# Substitutions in a minibinder for a GntR family regulator

An arginine projects from a helix of the target, a putative GntR family transcriptional regulator from Bacillota, offering both a positive charge and a long hydrocarbon stem. The starting design, a 91-residue minibinder, surrounds it with acidic and hydrophobic side chains. All structures here, and all verdicts on whether a change helps, hurts or leaves binding alone, are computed rather than measured.

Target sequence: MDFNENLPIYIQIMNLLKSKMVSGEISGGDKLPSVREFSKELKVNPNTIQRAYQELEREELVFTQRGMGTFVTEDIEIIKMLKKNMATNVVNNFLMEMKKLGFNSNEIIEIVSEWVEKEERE

Starting design, the first lead: EFDFYGFDAEDILEYAKEEADNKEIVLEGAFMLLLLEEKDKILELAKYSKKTLKYAIEGVEEYINAFEEAGLPEYDEIKKEFLKVLEELEQ

A model of the two together, with the target as the first chain:
């Protein structure tokens, strides 16, 4: 995994795991790699992995069972809210960037509609 | 596979001693004790038996290698502390 130097590594690890949760690549009740295993896999300081896991637990996206490890929440509503928040951020960022390029709202709608129609028609 | 994340350091030490013959548990214990900056407990675990000494060395080495990959300047100092433990045990 290549990390962006402009964003703390632990946040990038959190974002990676959040994306896997909302896509269903990892599901409620799945075990995350241990701090030791994940630090080796990503070649990242174990302290960074620990911080990412602590933050995810504070957001209630994961929970820890002593001796067993760290697991994805089984609360479907928390994952649904995460997905909604991530989608909202994508839309907001898209609109912001389009407006920086000089497009107004009607032009943005037209462009999006054009691309959506193209996908449906092949 | 056993995972010590979320344990306090005393619980890690005691459980690893209870499972002294289990390489993965002792190795994980030493790794996590180093992460928690609990040198004295690593030394206690290493001194518990010949097996825990061997497995604790491997766990500390794994942590140091991860630290070295991150480019941290404390690598040599941590290594020296570990070698002192070995010298104490080989007397």
């Amino acid at each position: 995994m290549d990390f962006n130097e402009n964003l703390p590594i632990y946040i990038q690890i959190m974002n990676l795991l959040k994306s896997k949760m909302v896509s269903g690549e990892i599901s409620g009740g799945d075990k995350l790699p241990s701090v030791r295993e994940f630090s080796k896999e990503l070649k990242v300081n174990p302290n960074t992995i620990q911080r990412a896991y602590q933050e995810l637990e504070r957001e209630e996206l994961v929970f820890t069972q002593r001796g067993m490890g760290t697991f994805v929440t089984e609360d479907i509503e928390i994952i649904k809210m995460l997905k909604k928040n991530m989608a909202t951020n994508v839309v907001n960022n898209f609109l912001m960037e389009m407006k920086k390029l000089g497009f107004n709202s009607n032009e943005i709608i037209e462009i999006v509609s054009e691309w959506v129609e193209k996908e449906e028609r092949e | 596979e056993f995972d010590f994340y979320g344990f306090d350091a005393e619980d890690i030490l005691e459980y690893a001693k209870e499972e002294a013959d289990n390489k993965e548990i002792v190795l994980e214990g030493a790794f996590m004790l180093l992460l928690l900056e609990e040198k004295d407990k690593i030394l206690e675990l290493a001194k518990y038996s010949k097996k825990t000494l061997k497995y604790a060395i491997e766990g500390v080495e794994e942590y140091i290698n991860a630290f070295e990959e991150a480019g941290l300047p404390e690598y040599d100092e941590i290594k020296k502390e570990f070698l002192k433990v070995l010298e104490e045990l080989e007397q």

## 1. F7W

What happens when binder loop residue F7 becomes tryptophan?

Prediction: F7W is expected to be tolerated, and the current lead stays. Either ring lies against target R66 and G67, so the larger one finds no new partner.

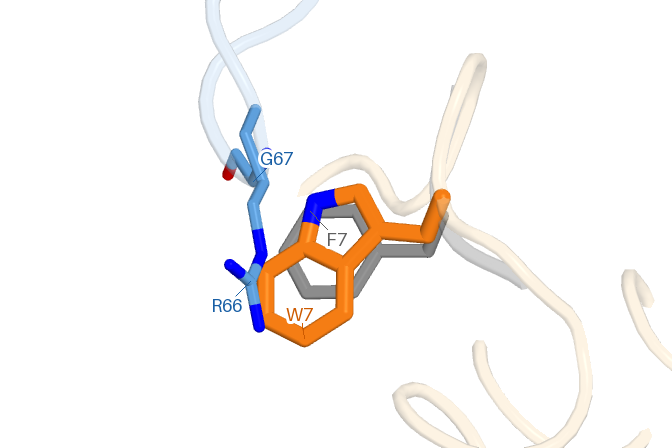
F7W beside target R66 and G67, with the old side chain gray, the new one orange and target residues blue. Throughout, dashed lines are the polar contacts of just the one model drawn; the text goes by what most predictions agree on, which may be fewer bonds.

## 2. F31V

How does valine fare in place of F31, in the binder's second helix?

Prediction: F31V ranks lower than the current lead. The phenylalanine rests on target R36 and P46, and the variant cannot be placed reliably. Valine is probably too short to cover both the arginine stem and the proline ring.

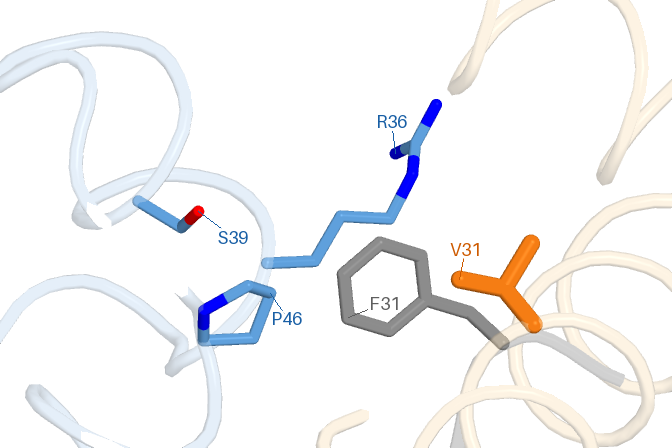
F31V with target R36, S39 and P46.

## 3. D3P

What does proline do at D3, in the binder's opening loop?

Prediction: D3P is expected to hurt. The aspartate forms a salt bridge with target K31, touches S34 and G69, and shares a backbone hydrogen bond with G67. The variant's pose is uncertain, but proline lacks both the charge and a backbone NH, and may distort the loop.

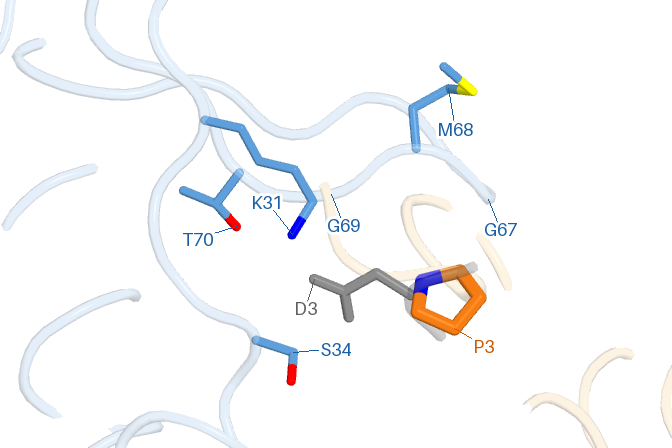
D3P laid onto the earlier design's pose, near target K31, S34, G67 and G69.

## 4. E28N

What follows when E28, in the binder's second helix, becomes asparagine?

Prediction: E28N gives a poorer predicted binder. The glutamate pairs with the charge of target R36, which a shorter, neutral amide cannot do. That loss is the likely cause, though no dependable model of the variant complex emerges.

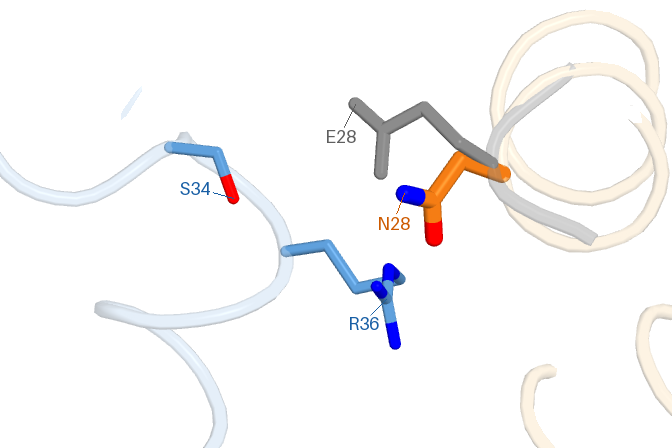
E28N superimposed on the earlier design's pose, with target S34 and R36.

## 5. L27Y, F31T and Y63Q

How do L27Y and F31T in the binder's second helix combine with Y63Q in its fourth?

Prediction: Together they are expected to impair binding. In the current lead, L27 and F31 lean on target R36, while F31 and Y63 cover target P46. The variant has no clear placement. Replacing the rings around the proline with polar groups may be costly, but no single substitution can be blamed.

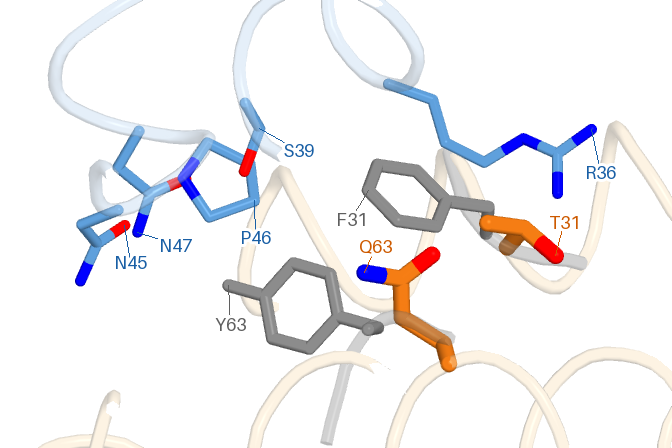
F31T and Y63Q near target R36, N45, P46 and N47.

## 6. L35S

What is the effect of serine at L35, in the binder's second helix?

Prediction: L35S ranks higher and becomes the current lead. Leucine touches target P46, N47 and Q50, whereas serine keeps the P46 contact and gains a backbone-mediated hydrogen bond with N47.

Elsewhere, binder Y5, E28 and M32 settle against target Q50, R36 and V35, respectively, while binder D3 loses its salt bridge to target K31. The smaller side chain may let the binder seat itself differently.

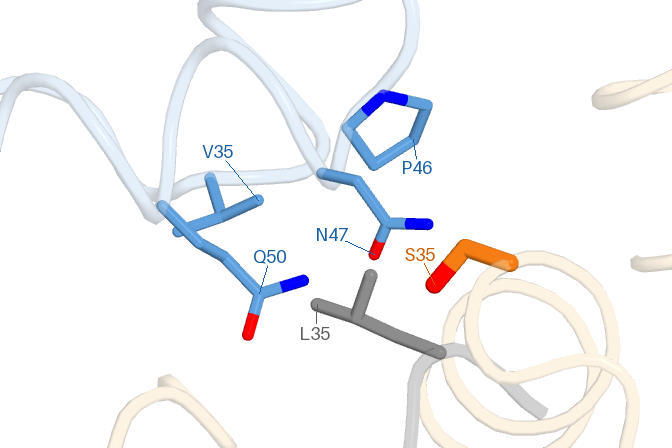
L35S among target V35, P46, N47 and Q50.

## 7. D11Y, L36F and E62Q

What comes of D11Y, L36F and E62Q, in the binder's first, second and fourth helices?

Prediction: The combination is expected to be damaging. Binder D11 forms a salt bridge with target R66, and binder E62 does so with target R36 and K40. Binder L36 only grazes target N47 and Q50. Losing the charge pairs is a plausible cause, although the variant's contacts are unresolved and the added bulk could also matter.

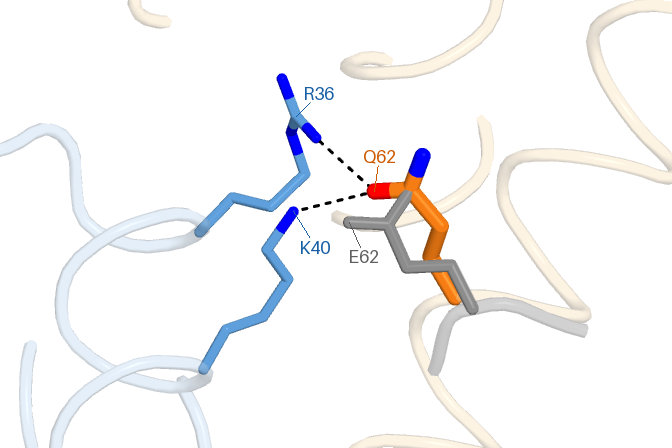
E62Q with target R36 and K40.

## 8. D3G, D11N and F31Y

How does the binder respond to D3G in its opening loop, with D11N and F31Y in its first two helices?

Prediction: This variant ranks far lower than the current lead, and its position on the target is uncertain. Glycine may loosen the loop that meets target S34, G67 and G69. Asparagine removes the charge facing target R66, and tyrosine adds a hydroxyl to the ring lying on target R36, K40 and P46. Their separate costs are unknown.

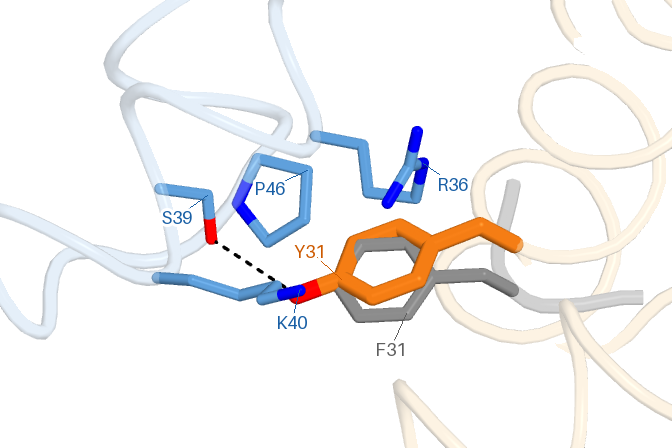
F31Y beside target R36, S39, K40 and P46.

## 9. F7Q, D11V and F31L

What if the binder takes F7Q in the loop, plus the helical substitutions D11V and F31L?

Prediction: The result is a much poorer predicted binder. Target R66 normally meets both the ring of binder F7 and the charge of binder D11, and this variant offers neither. Leucine also presents less flat surface than F31 to target R36, K40 and P46. Without a trustworthy pose, any of these changes could be responsible.

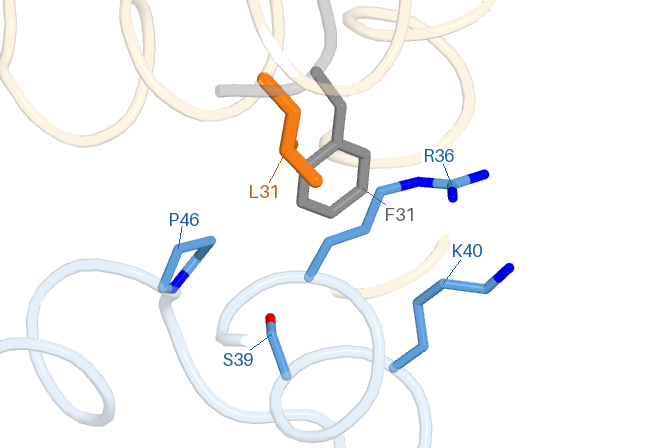
F31L with target R36, S39, K40 and P46.

## 10. E1Q

What does glutamine do in place of E1, the binder's first residue?

Prediction: E1Q leaves the ranking about the same and is not kept. Glutamate only brushes target K31, E37 and M68, and glutamine is similarly loose near K31, G67 and M68. The hydrogen bond between binder S35 and target N47 also disappears, suggesting that this bond contributes little.

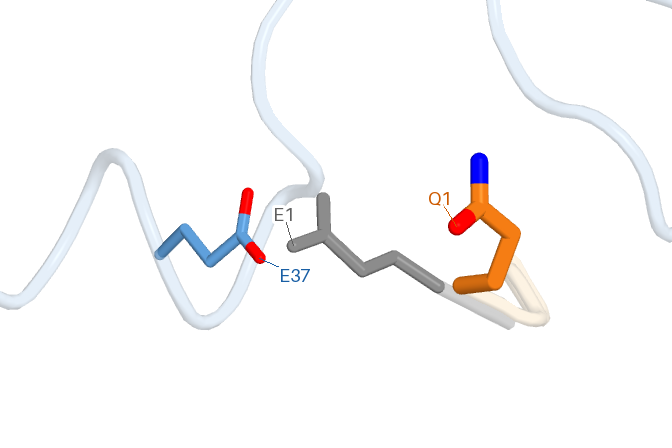
E1Q near target E37.

## 11. S35M

How does methionine compare with S35, in the binder's second helix?

Prediction: S35M is expected to impair binding. Serine fits beside target P46 and N47, while the methionine variant finds no well-defined position. Its long, flexible chain may be hard to accommodate there.

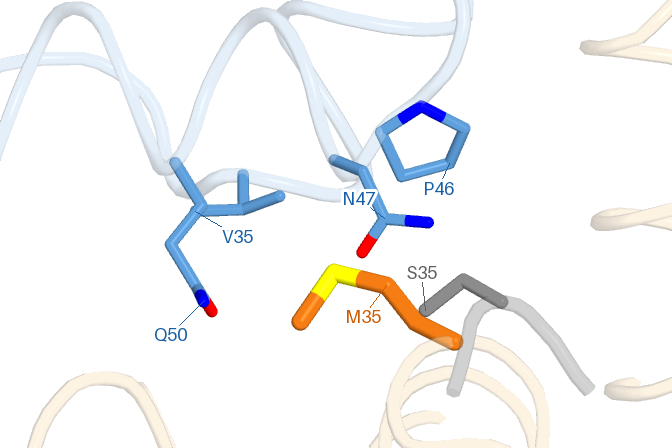
S35M with target V35, P46, N47 and Q50.

## 12. E1K, D3T and Y5K

What happens when the binder's opening loop takes E1K, D3T and Y5K together?

Prediction: These substitutions are expected to hurt badly. Binder Y5 nestles among target V35, Q50, Y53 and T64, and hydrogen bonds to E57 and the backbone of Q54. Binder D3 sits against target S34, G67 and G69, while E1 is peripheral.

The variant cannot be positioned with confidence. Lysine probably replaces the ring poorly, and a more positive loop may be unwelcome near target K31, but the effects are not separated.

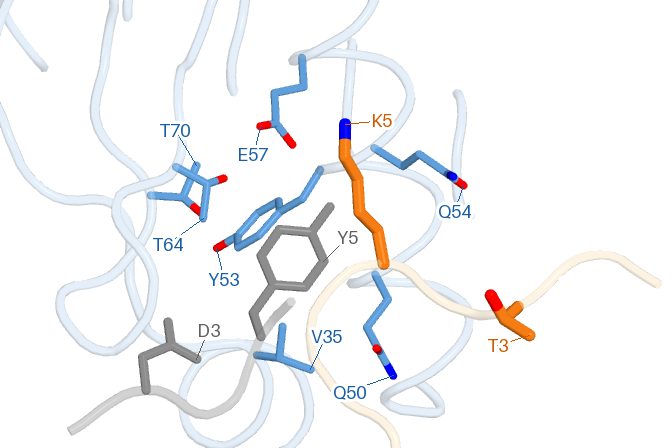
Y5K and D3T laid onto the earlier design's pose, with target V35, Q50, Y53, Q54, E57 and T64.

## 13. F31V

How does F31V fare now that the binder's second helix carries S35?

Prediction: F31V again ranks lower. Here the ring spans target R36, K40 and P46, and the valine variant's pose is once more unsettled. The same result in both backgrounds suggests that this patch needs a broad side chain.

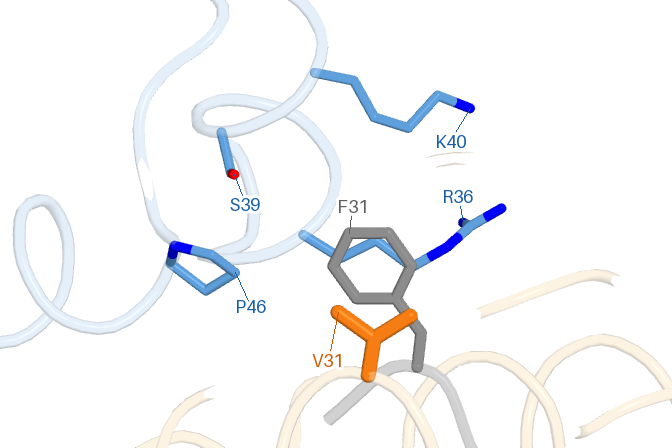
F31V beside target R36, S39, K40 and P46.

## 14. Y5F, S35L and A66I

What results from Y5F in the binder's loop, S35L in its second helix and A66I in its fourth?

Prediction: This variant is a far better predicted binder and becomes the current lead. Binder F5 gives up tyrosine's hydrogen bonds but lies among target V35, Q50, Y53, Q54 and T64. The restored L35 meets target P46 and N47. Where A66 hardly reaches target K40, I66 presses against S39, K40 and P46.

Binder D3 regains its salt bridge with target K31, and binder M32 loses touch with target V35. Added hydrophobic contact may explain the gain, but no substitution is isolated. Leucine's return need not be helpful in itself, since serine outranks it in variant 6.

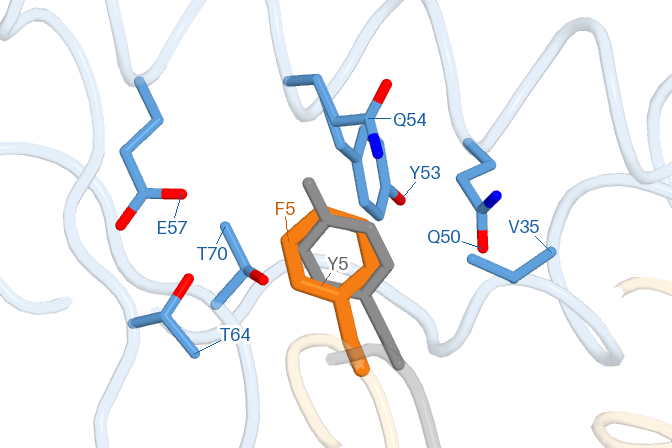
Y5F among target V35, Q50, Y53, Q54, E57 and T64.

## 15. L27I

What changes when L27, in the binder's second helix, becomes its isomer isoleucine?

Prediction: L27I is expected to improve binding and is carried into the current lead. Both side chains rest on target R36, and binder M32 recovers its contact with target V35. Branching nearer the backbone may adjust how the helix sits, though the contacts at position 27 do not explain the gain.

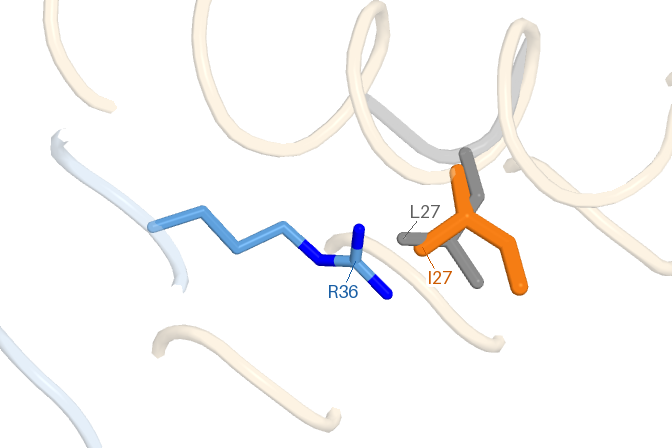
L27I beside target R36.

## 16. K47S

What is the effect of serine at K47, in the binder's third helix?

Prediction: K47S ranks about level with the current lead and is not adopted. Neither residue makes lasting contact with the target, which probably explains the indifference. Binder E62 gains some packing against target K40, without evident benefit.

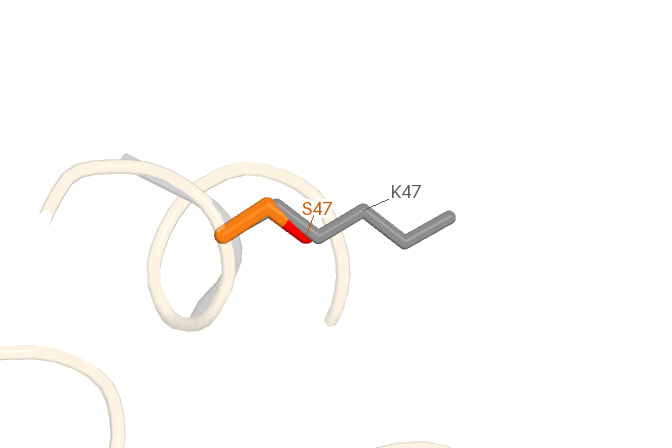
K47S, with no target residue close enough to be drawn.

## 17. F2L

How does leucine do in place of F2, in the binder's opening loop?

Prediction: F2L is expected to be severely damaging. The ring lies against target G67, and without it the binder has no reliable placement. Glycine leaves its backbone exposed, which may suit a flat ring better than branched leucine, although so modest a contact does not fully explain so large a drop.

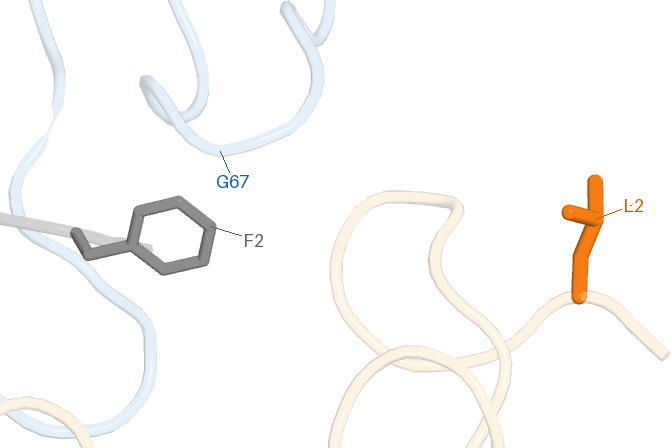
F2L overlaid on the earlier design's pose, beside target G67.

## 18. F2L, F31P and E74F

What if F2L comes with F31P and E74F, in the binder's second and fifth helices?

Prediction: The variant ranks far below the current lead. It removes the rings that meet target G67, R36 and P46, and proline may disrupt the second helix. Binder E74 only skims target N45. The new contacts are uncertain, and since F2L alone causes a large drop, little can be concluded about its companions.

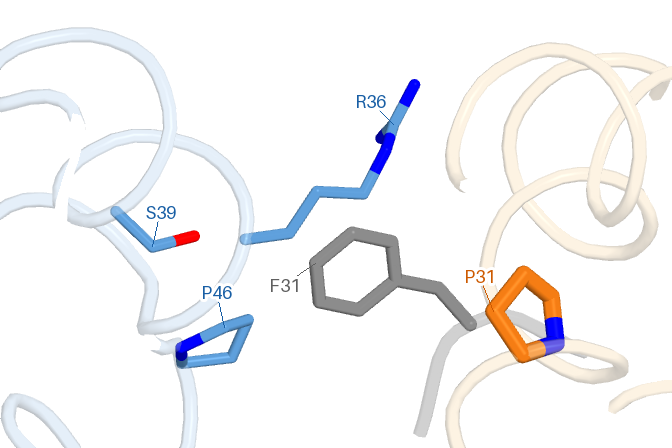
F31P laid onto the earlier design's pose, with target R36, S39 and P46.

## Which design ranks highest overall?

Variant 15 does, and it is a far better predicted binder than the start. It carries Y5F, L27I and A66I, with position 35 back at leucine, and its interface is modelled with confidence.

Final design: EFDFFGFDAEDILEYAKEEADNKEIVIEGAFMLLLLEEKDKILELAKYSKKTLKYAIEGVEEYINIFEEAGLPEYDEIKKEFLKVLEELEQ

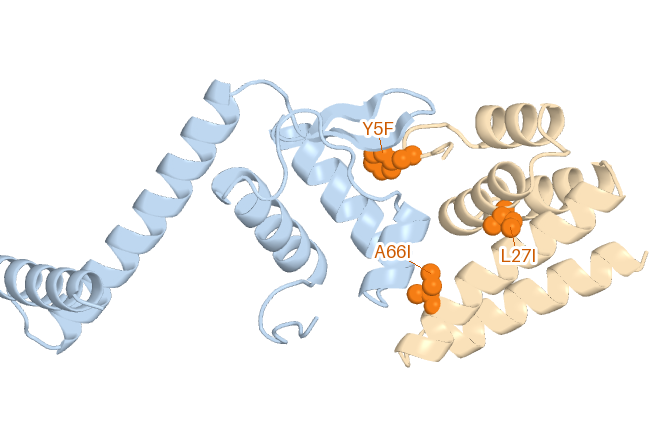
The whole final complex, with the target pale blue, the binder pale orange and the side chains that differ from the start as orange spheres.

## What does this target want from a binder?

The predictions favor an opening loop with aromatic rings: phenylalanine at position 2 against target G67, phenylalanine at 5 among target V35, Y53 and T64, and phenylalanine or tryptophan at 7 beside target R66. Aspartates at binder positions 3 and 11 complement target K31 and R66.

Around target R36, they favor binder glutamates at 24, 28 and 62 to meet the charge, with isoleucine at 27 and phenylalanine at 31 supplying nonpolar contact. Target P46 is covered by binder F31, L35, Y63, I66 and F67 in the best design, though F5 and I66 are supported only as part of a combination. Position 35 can hold serine or leucine, while methionine ranks below serine.

The predictions argue against shrinking the binder's F2 or F31, placing proline at 3 or putting asparagine at 28. Combinations that remove the acids at 11 or 62, or put lysine at 5, also rank lower. The substitutions E1Q and K47S, at the edge of the interface and away from it, are expected to make little difference.